Interface mutations in a minibinder against a putative Bacteroidales DNA-binding protein

Target, a putative DNA-binding protein from Bacteroidales: MAKLKYKLVKRKLNIGAQKGKEVYIAQPVNLGKIGFEDFVKEMSDGSTVDAADVKAVLSRLHTVISRLTERGFSVECGELGTFRASFGSKSVENVKSFNVTDIRPAKIIFTPKPAFKNSLRSTGFEEFTPIA

Starting binder, 67 residues: SSREEEIREIRELIRELQEALAILNRILRDFAAREGELSEKERGIQANFKTLKSAAENLIRFLRGLL

Computed backbone of the complex, before any changes:
């Protein structure tokens, strides 16, 4: 389970002397979604940790992270990484023409810590083979 | 005043983190009581909660600096 899955997807070239040539490119295979309840179970099963306590901690952290990012802080969440709000803007030629509605809707940006990213970088790749 | 509302909000966030710390400390005390008996999975879970405790403590320290 230490390998990311891929599948080869065929593409056909449609222009030039190589018209009709088929090539292949690797495409990621998503093995599915781990739901919140299953995630909580992974943090508590096989231990004395109560699932309700896991949920309570996560809920409180979410509240604090949300409120702090809304105030414009970057929020470092341990070894996972940093949350921050980000937004763009339309340009104006004159400061007097600027309106706050020129600012585009904000979004949350997550930046993983290097150790988290480095773990993924060391993961190999494996062609997905459905179990027969 | 505006400053008083800001202080009230900051104190509310500190309270949220203190509630999380209370839970985290209980979990970690339970692990500490069984330190020699912890499975490999349990040691991984313990490490995760230690990381969350440190993060919450750092955030409280930061928020107190805004007061």
């Amino acid at each position: 389970m230490a390998k990311l899955k891929y599948k080869l997807v065929k593409r056909k070239l449609n222009i030039g002397a190589q018209k009709g040539k088929e090539v292949y490119i690797a495409q990621p295979v998503n093995l599915g979604k781990i739901g919140f309840e299953d995630f909580v179970k992974e943090m508590s099963d096989g231990s004395t940790v109560d699932a309700a306590d896991v949920k309570a901690v996560l809920s409180r952290l979410h509240t604090v992270i949300s409120r702090l990012t809304e105030r414009g802080f970057s929020v470092e969440c341990g070894e996972l990484g940093t949350f921050r709000a980000s937004f763009g803007s339309k340009s104006v030629e004159n400061v007097k023409s600027f309106n706050v509605t020129d600012i585009r809707p904000a979004k949350i940006i997550f930046t993983p810590k290097p150790a988290f990213k480095n773990s993924l970088r060391s993961t190999g790749f494996e062609e997905f083979t459905p179990i027969a | 005043s505006s400053r008083e509302e800001e202080i009230r909000e900051i104190r509310e966030l500190i309270r949220e983190l203190q509630e999380a710390l209370a839970i985290l400390n209980r979990i970690l005390r339970d692990f500490a009581a069984r330190e020699g008996e912890l499975s490999e999975k349990e040691r991984g879970i313990q490490a995760n909660f230690k990381t969350l405790k440190s993060a919450a403590e750092n955030l409280i320290r930061f928020l107190r600096g805004l007061l």

The site on the target was mostly helical, with adjoining loops and strand. It combined nonpolar side chains (M43, V49, V57, V64, L68, F73, V75, C77) with charged ones, including D53, R60, R67 and R71. The binder lay against it with two helices. Helix 1 ran from target R71 past V64 and V57 to V49, and helix 2 returned from around target M43 toward F73.

All structures and outcomes came from computational prediction, and none was measured. Each round mutated the best design so far, called the baseline, and was compared with it.

Round 1. The model said that R26N with D30S weakened the interface. On helix 1, R26 had formed a salt bridge with target D53, while D30 had only grazed target T48. The variant could not be placed reliably. Loss of the charge pair was a plausible cause, though the two mutations were not separated. The starting design remained the baseline.

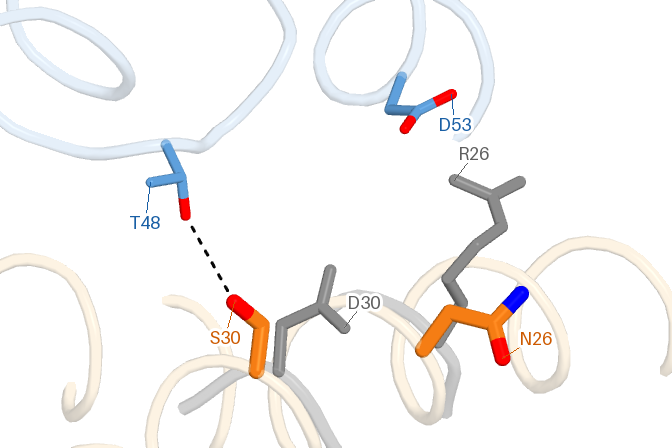
R26N and D30S near target T48 and D53, with old side chains in gray, new ones in orange and target residues in blue. The close-ups each come from a single predicted structure, whose polar contacts are dashed; some don't hold up in repeat predictions, and the text doesn't count them.

Round 2. The I27V variant's engagement with the target likely faded. I27 on helix 1 had rested against target V49, and no dependable pose emerged for the variant. Valine keeps the branched shape but is one carbon shorter, which suggested that this contact needed the reach of isoleucine. I27 stayed.

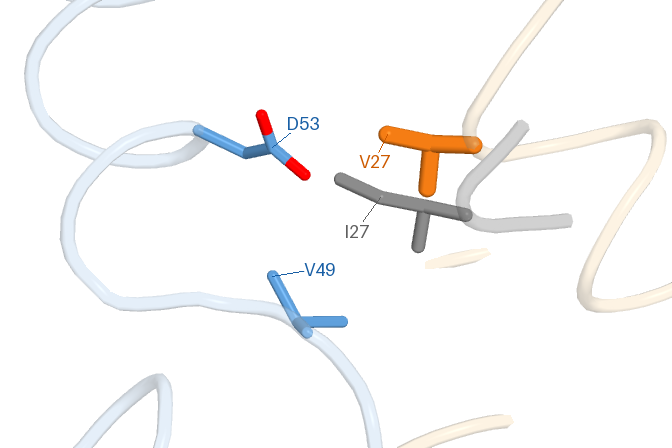
I27V beside target V49 and D53.

Round 3. With T51I, predicted affinity for the target rose above the baseline. T51 on helix 2 had lain against target G78 and E79, and isoleucine kept only the E79 contact, so the contacts alone did not explain the gain. Isoleucine offers more nonpolar surface and suits a helix better than threonine, and either may have helped. T51I was carried forward.

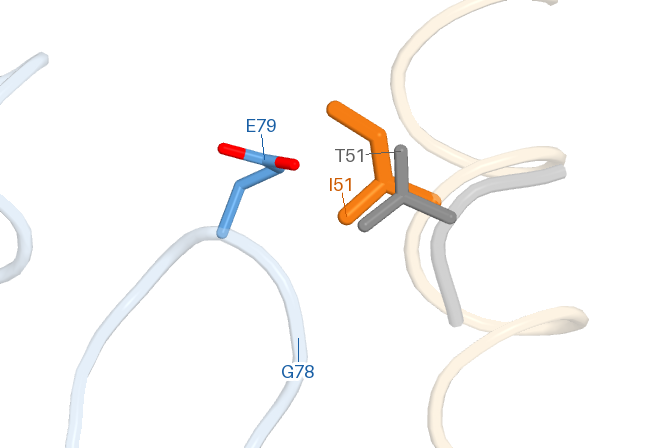
T51I beside target G78 and E79.

Round 4. According to the model, E16D with F31G weakened the interface. On helix 1, the shorter D16 still touched target R60 but lost the salt bridge, and glycine gave up the contact between F31 and target V49. Binder L13 also left target L68, binder E42 left target S47, and binder K41 traded its hydrogen bond to the target D45 backbone for a salt bridge with that residue. Either mutation could have been responsible, and neither was kept.

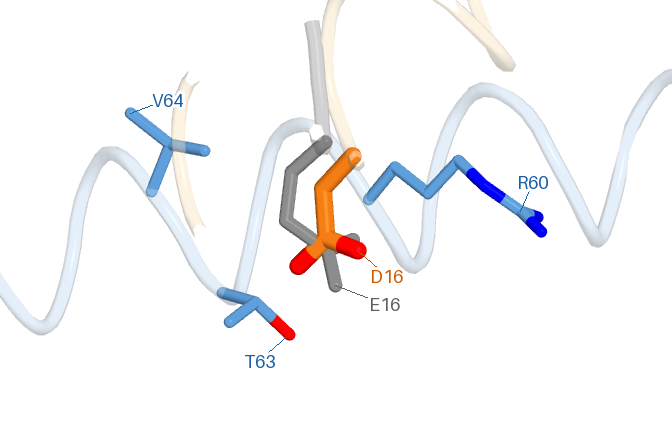
E16D with target R60, T63 and V64.

Round 5. The L17K variant's engagement likely faded sharply. L17, in the middle of helix 1, had packed against target V64, and the variant had no trustworthy placement. Lysine probably brought a charge into a nonpolar part of the interface, where shedding water is costly. The baseline stood.

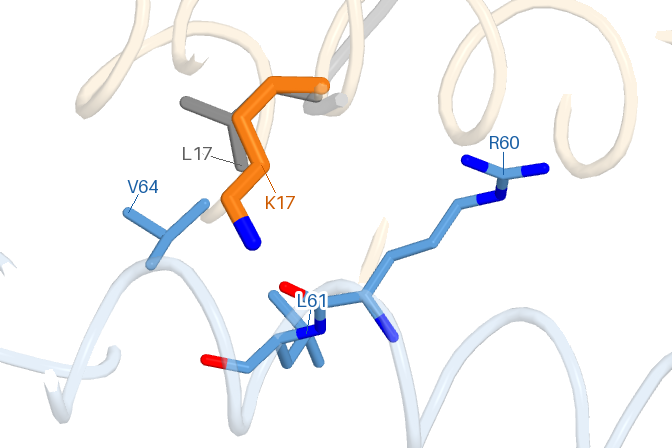
L17K laid onto the earlier design's pose, with target R60, L61 and V64.

Round 6. With F31M and E42Y, predicted affinity fell far below the baseline. F31 on helix 1 had covered target V49, and binder E42 on helix 2 had lain against target S47. Both mutations thus altered contacts with the same target loop, but the new pose was too uncertain to show which mattered. Both were dropped.

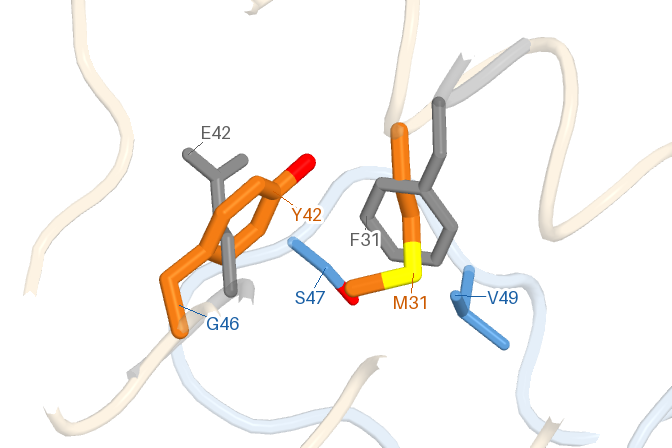
F31M and E42Y near target G46, S47 and V49.

Round 7. The model said that R34T with L59F greatly weakened the interface. R34 on helix 1 had only brushed target T48, and L59 on helix 2 had lightly touched target V64, V75 and E76. No reliable complex was predicted. Such light contacts hardly explained the loss, although a phenyl ring might have crowded the space around position 59. The pair was discarded.

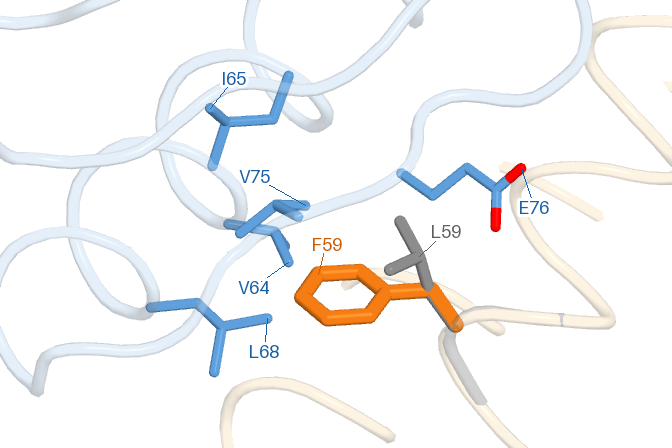
L59F laid onto the earlier design's pose, among target V64, I65, L68, V75 and E76.

Round 8. For the variant carrying E42T and F49I, engagement likely fell steeply. On helix 2, binder E42 had met target S47, and F49 had spanned target M43, V49 and V54. The variant's position was unresolved. Isoleucine may have been too small to fill the ring's place in that nonpolar cluster, but E42T could also have contributed. Neither was retained.

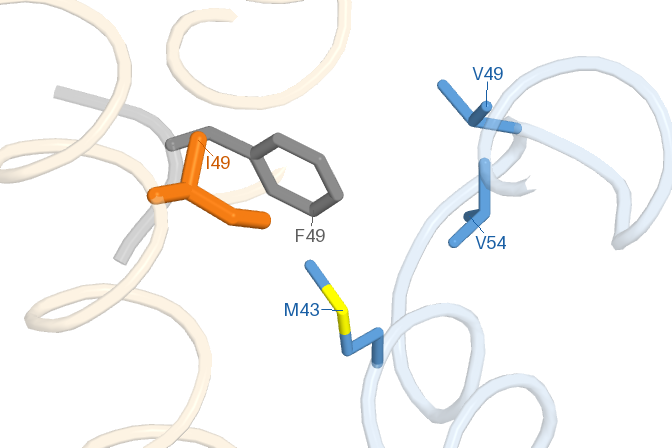
F49I with target M43, V49 and V54.

Round 9. With E16W and L17Y, expected affinity was much lower than the baseline's. These helix 1 neighbours had supplied a salt bridge to target R60 and packing against target V64, respectively. The model found no convincing pose. The pair removed a charge partner and added two bulky rings, and either effect could have kept the helix from seating. The baseline was unchanged.

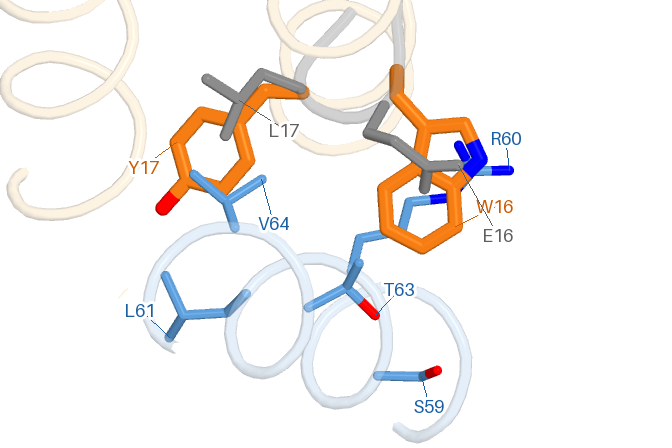
E16W and L17Y facing target S59, R60, L61, T63 and V64.

Round 10. In the model, L63K severely weakened the interface. L63, near the end of helix 2, had packed against target L68, and the variant could not be positioned with confidence. A charged side chain was presumably a poorer partner for the target leucine. L63 stayed.

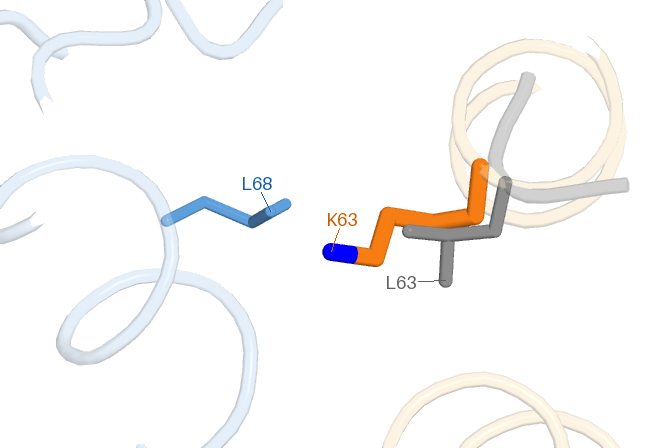
L63K beside target L68.

Round 11. The engagement of the variant with L63K and L66E likely faded. K63 still lay against target L68 and E66 against target F73, as the leucines had, so charged residues now covered a nonpolar patch. The loss was smaller than with L63K alone. Opposite charges one helical turn apart might have partly offset each other, but the target contacts did not account for the difference. Both leucines were retained.

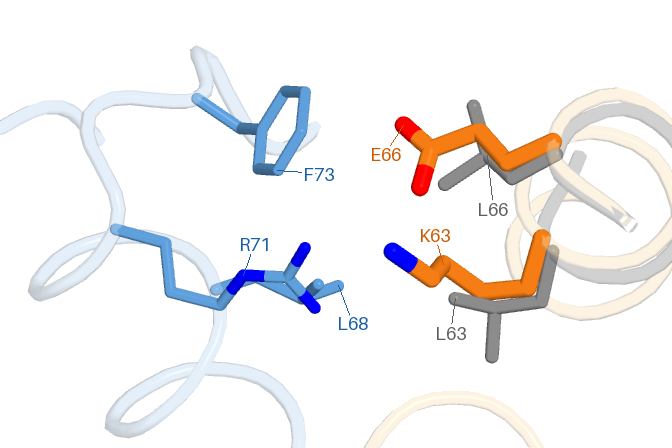
L63K and L66E near target L68, R71 and F73.

Round 12. With L38E, predicted affinity dropped far below the baseline. L38 sat in the loop between the binder's helices and had no consistent contact with the target, and the variant gave no dependable pose. Contacts did not explain this result, although the leucine may have supported the binder's own turn. The mutation was dropped.

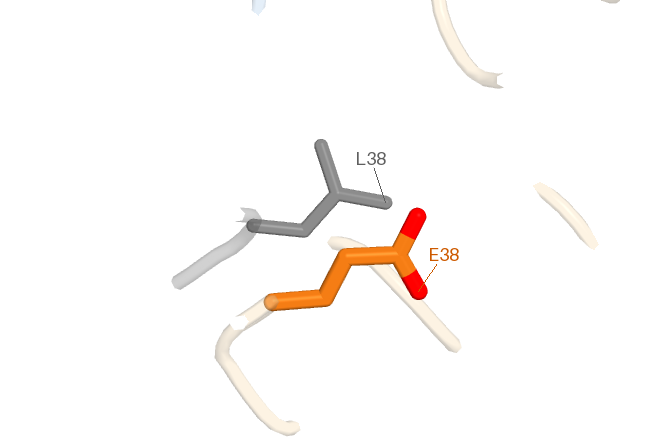
L38E, with no target residue close enough to be drawn.

Round 13. The model said that E42Y alone greatly weakened the interface. Binder E42 had rested against target S47, and the tyrosine variant had no reliable placement. A large ring may have fitted poorly against this target loop. E42Y was therefore enough to produce a loss like that of round 6, leaving the effect of F31M unknown. The glutamate stayed.

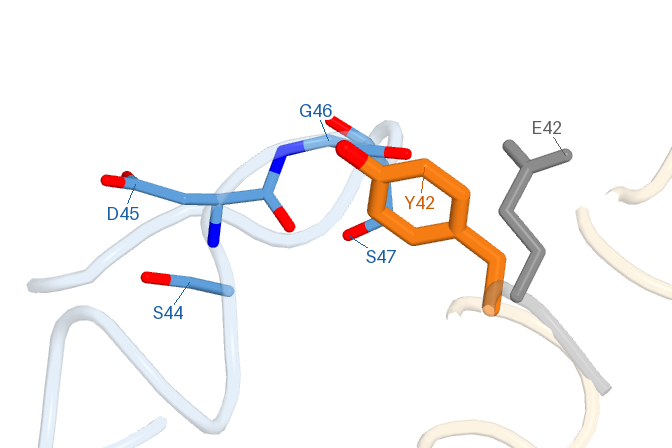
E42Y laid onto the earlier design's pose, with target S44, D45, G46 and S47.

Round 14. For the variant carrying I10T and L24I, engagement likely intensified. On helix 1, I10 had made no lasting target contact, whereas T10 formed a hydrogen bond with target R71. Position 24 packed against target V57 both before and after. The hydroxyl's new bond was an attractive explanation, but a better fit of isoleucine could not be excluded. Both mutations entered the baseline.

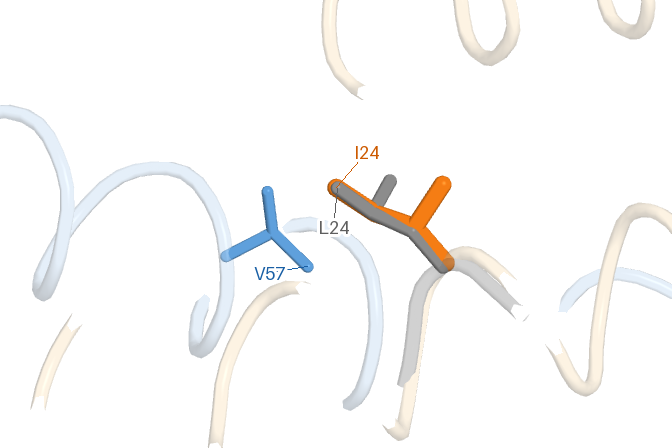
L24I beside target V57.

Round 15. With K41E and F49Y, computed affinity was far lower than the baseline's. On helix 2, K41 had donated a hydrogen bond to the backbone of target D45, and F49 had nestled against target M43 and V49. The new pose was uncertain. Glutamate cannot donate that bond, and tyrosine brings a hydroxyl to a nonpolar cluster, so either could have hurt. Neither was kept.

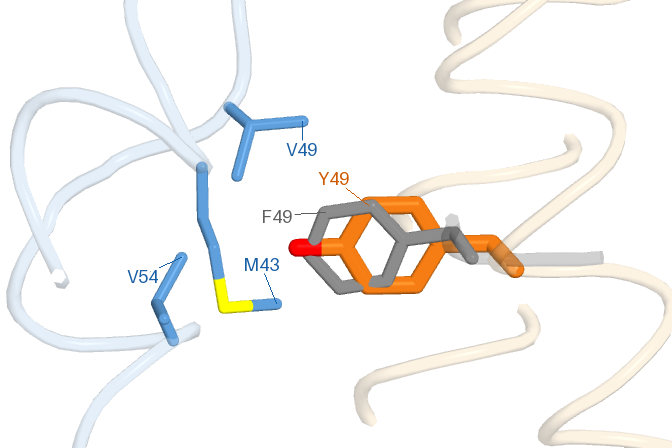
F49Y with target M43, V49 and V54.

Round 16. According to the model, L17A with A55I strengthened the interface. A17 on helix 1 only grazed target V64, where leucine had packed, while I55 on helix 2 met target C77 as alanine had. Binder A20, L59 and F62 gained contacts with target L61, V64 and L68, respectively, and binder L13 lost target L68. Trimming one helix while enlarging the other may have let the binder settle better on the nonpolar surface. The mutations were carried forward together, with neither credited alone.

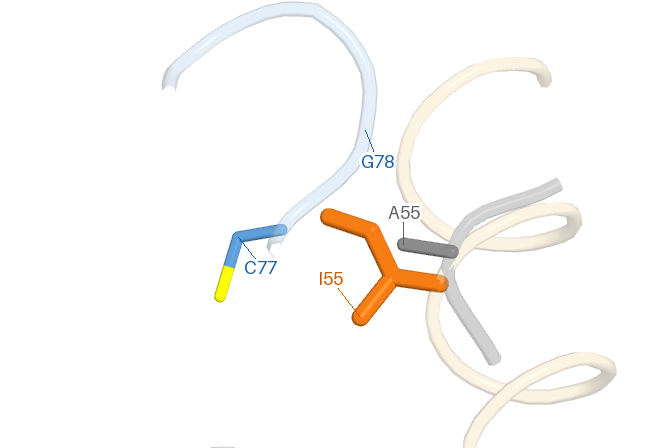
A55I beside target C77 and G78.

Round 17. The R34E variant's engagement likely remained steady. R34 on helix 1 had skimmed target T48, E34 packed against it, and binder F31 gained a contact with target S47. Tolerance of a charge reversal suggested that charge mattered little at this edge of the site. The baseline kept R34.

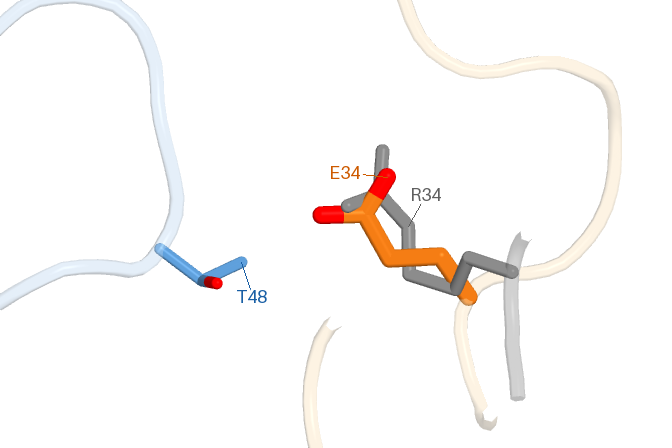
R34E beside target T48.

Round 18. With L66M, predicted affinity was about level with the baseline. At the end of helix 2, methionine lay against target F73 just as leucine had. A flexible nonpolar side chain of similar size apparently served as well against the ring. L66 stayed.

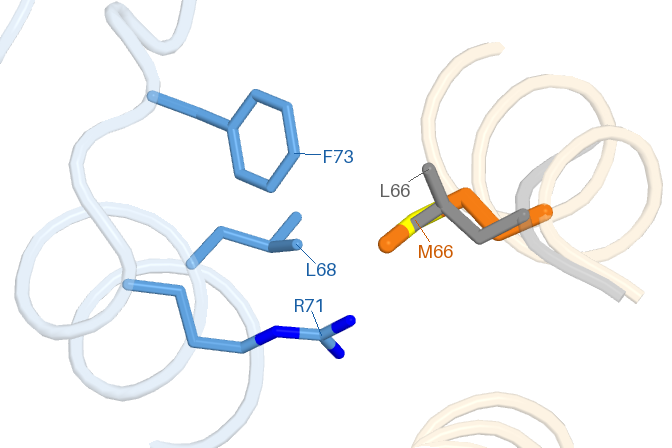
L66M near target L68, R71 and F73.

Round 19. The model said that A22E with N48F left the interface about as strong as before. Position 22 on helix 1 made no stable target contact in either form. On helix 2, N48 had brushed target M43, whereas F48 packed against target F39 and M43. Binder K41 gained a salt bridge, packing and a backbone hydrogen bond with target E42, while binder I45 lost target S44. The added contacts brought no clear benefit, and the pair was not adopted.

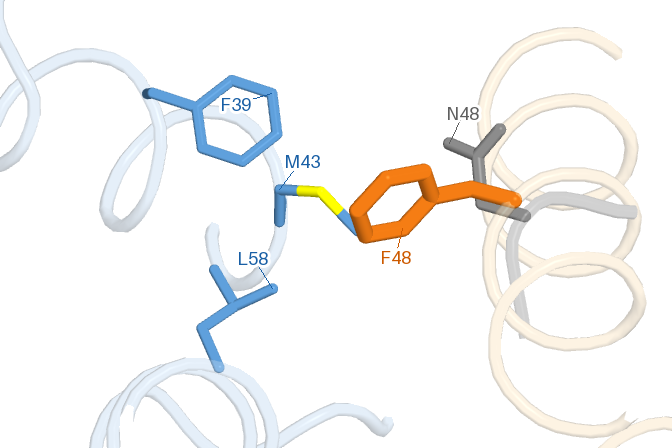
N48F with target F39, M43 and L58.

The best design was the baseline set in round 16, carrying I10T, L17A, L24I, T51I and A55I. It ranked far above the start, and its interface was predicted with confidence.

Final binder: SSREEEIRETRELIREAQEALAIINRILRDFAAREGELSEKERGIQANFKILKSIAENLIRFLRGLL

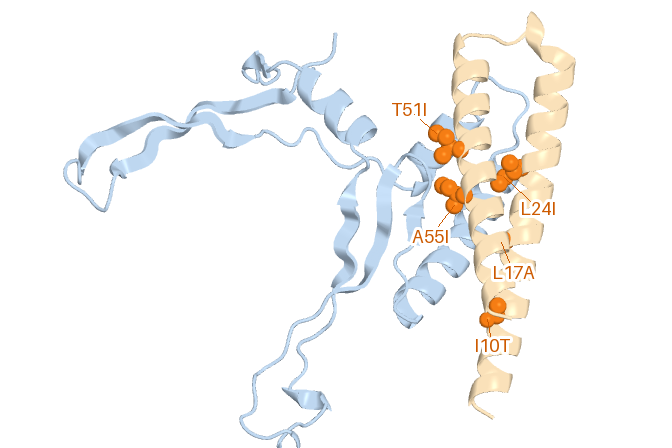
The whole final complex, with the target in pale blue, the binder in pale orange and side chains that differ from the start as orange spheres.

The predictions favored a closely fitted nonpolar face on both binder helices. On helix 1, this meant L13 against target V64, a small A20 against target R60 and L61, I23 and I24 against target V57, and I27 and F31 against target V49. On helix 2, it meant an aromatic F49 at target M43 and V49, I45 at target M43, I55 at target C77, L59 at target V64, and F62, L63 and L66 over target L68 and F73. Isoleucine was preferred to threonine at 51, a small residue at 17 did well alongside a larger one at 55, and methionine was acceptable at 66.

Around that face, the favored design matched the target's polar groups. Binder E9 paired with target R67 and R71, binder E16 and E19 with target R60, and binder R26 with target D53. Binder T10 offered a hydroxyl to target R71, while binder K41 and E42 held the target loop at D45 and S47.

The predictions argued against lysine at binder positions 17 or 63, a shorter valine at 27, tyrosine at 42, and glutamate in place of the loop residue L38. Changes at 16, 26, 31, 41, 49 and 59 fared poorly too, but only in pairs, so the case for preserving each was less direct. Extra contacts at the edge of the site did not by themselves raise predicted affinity.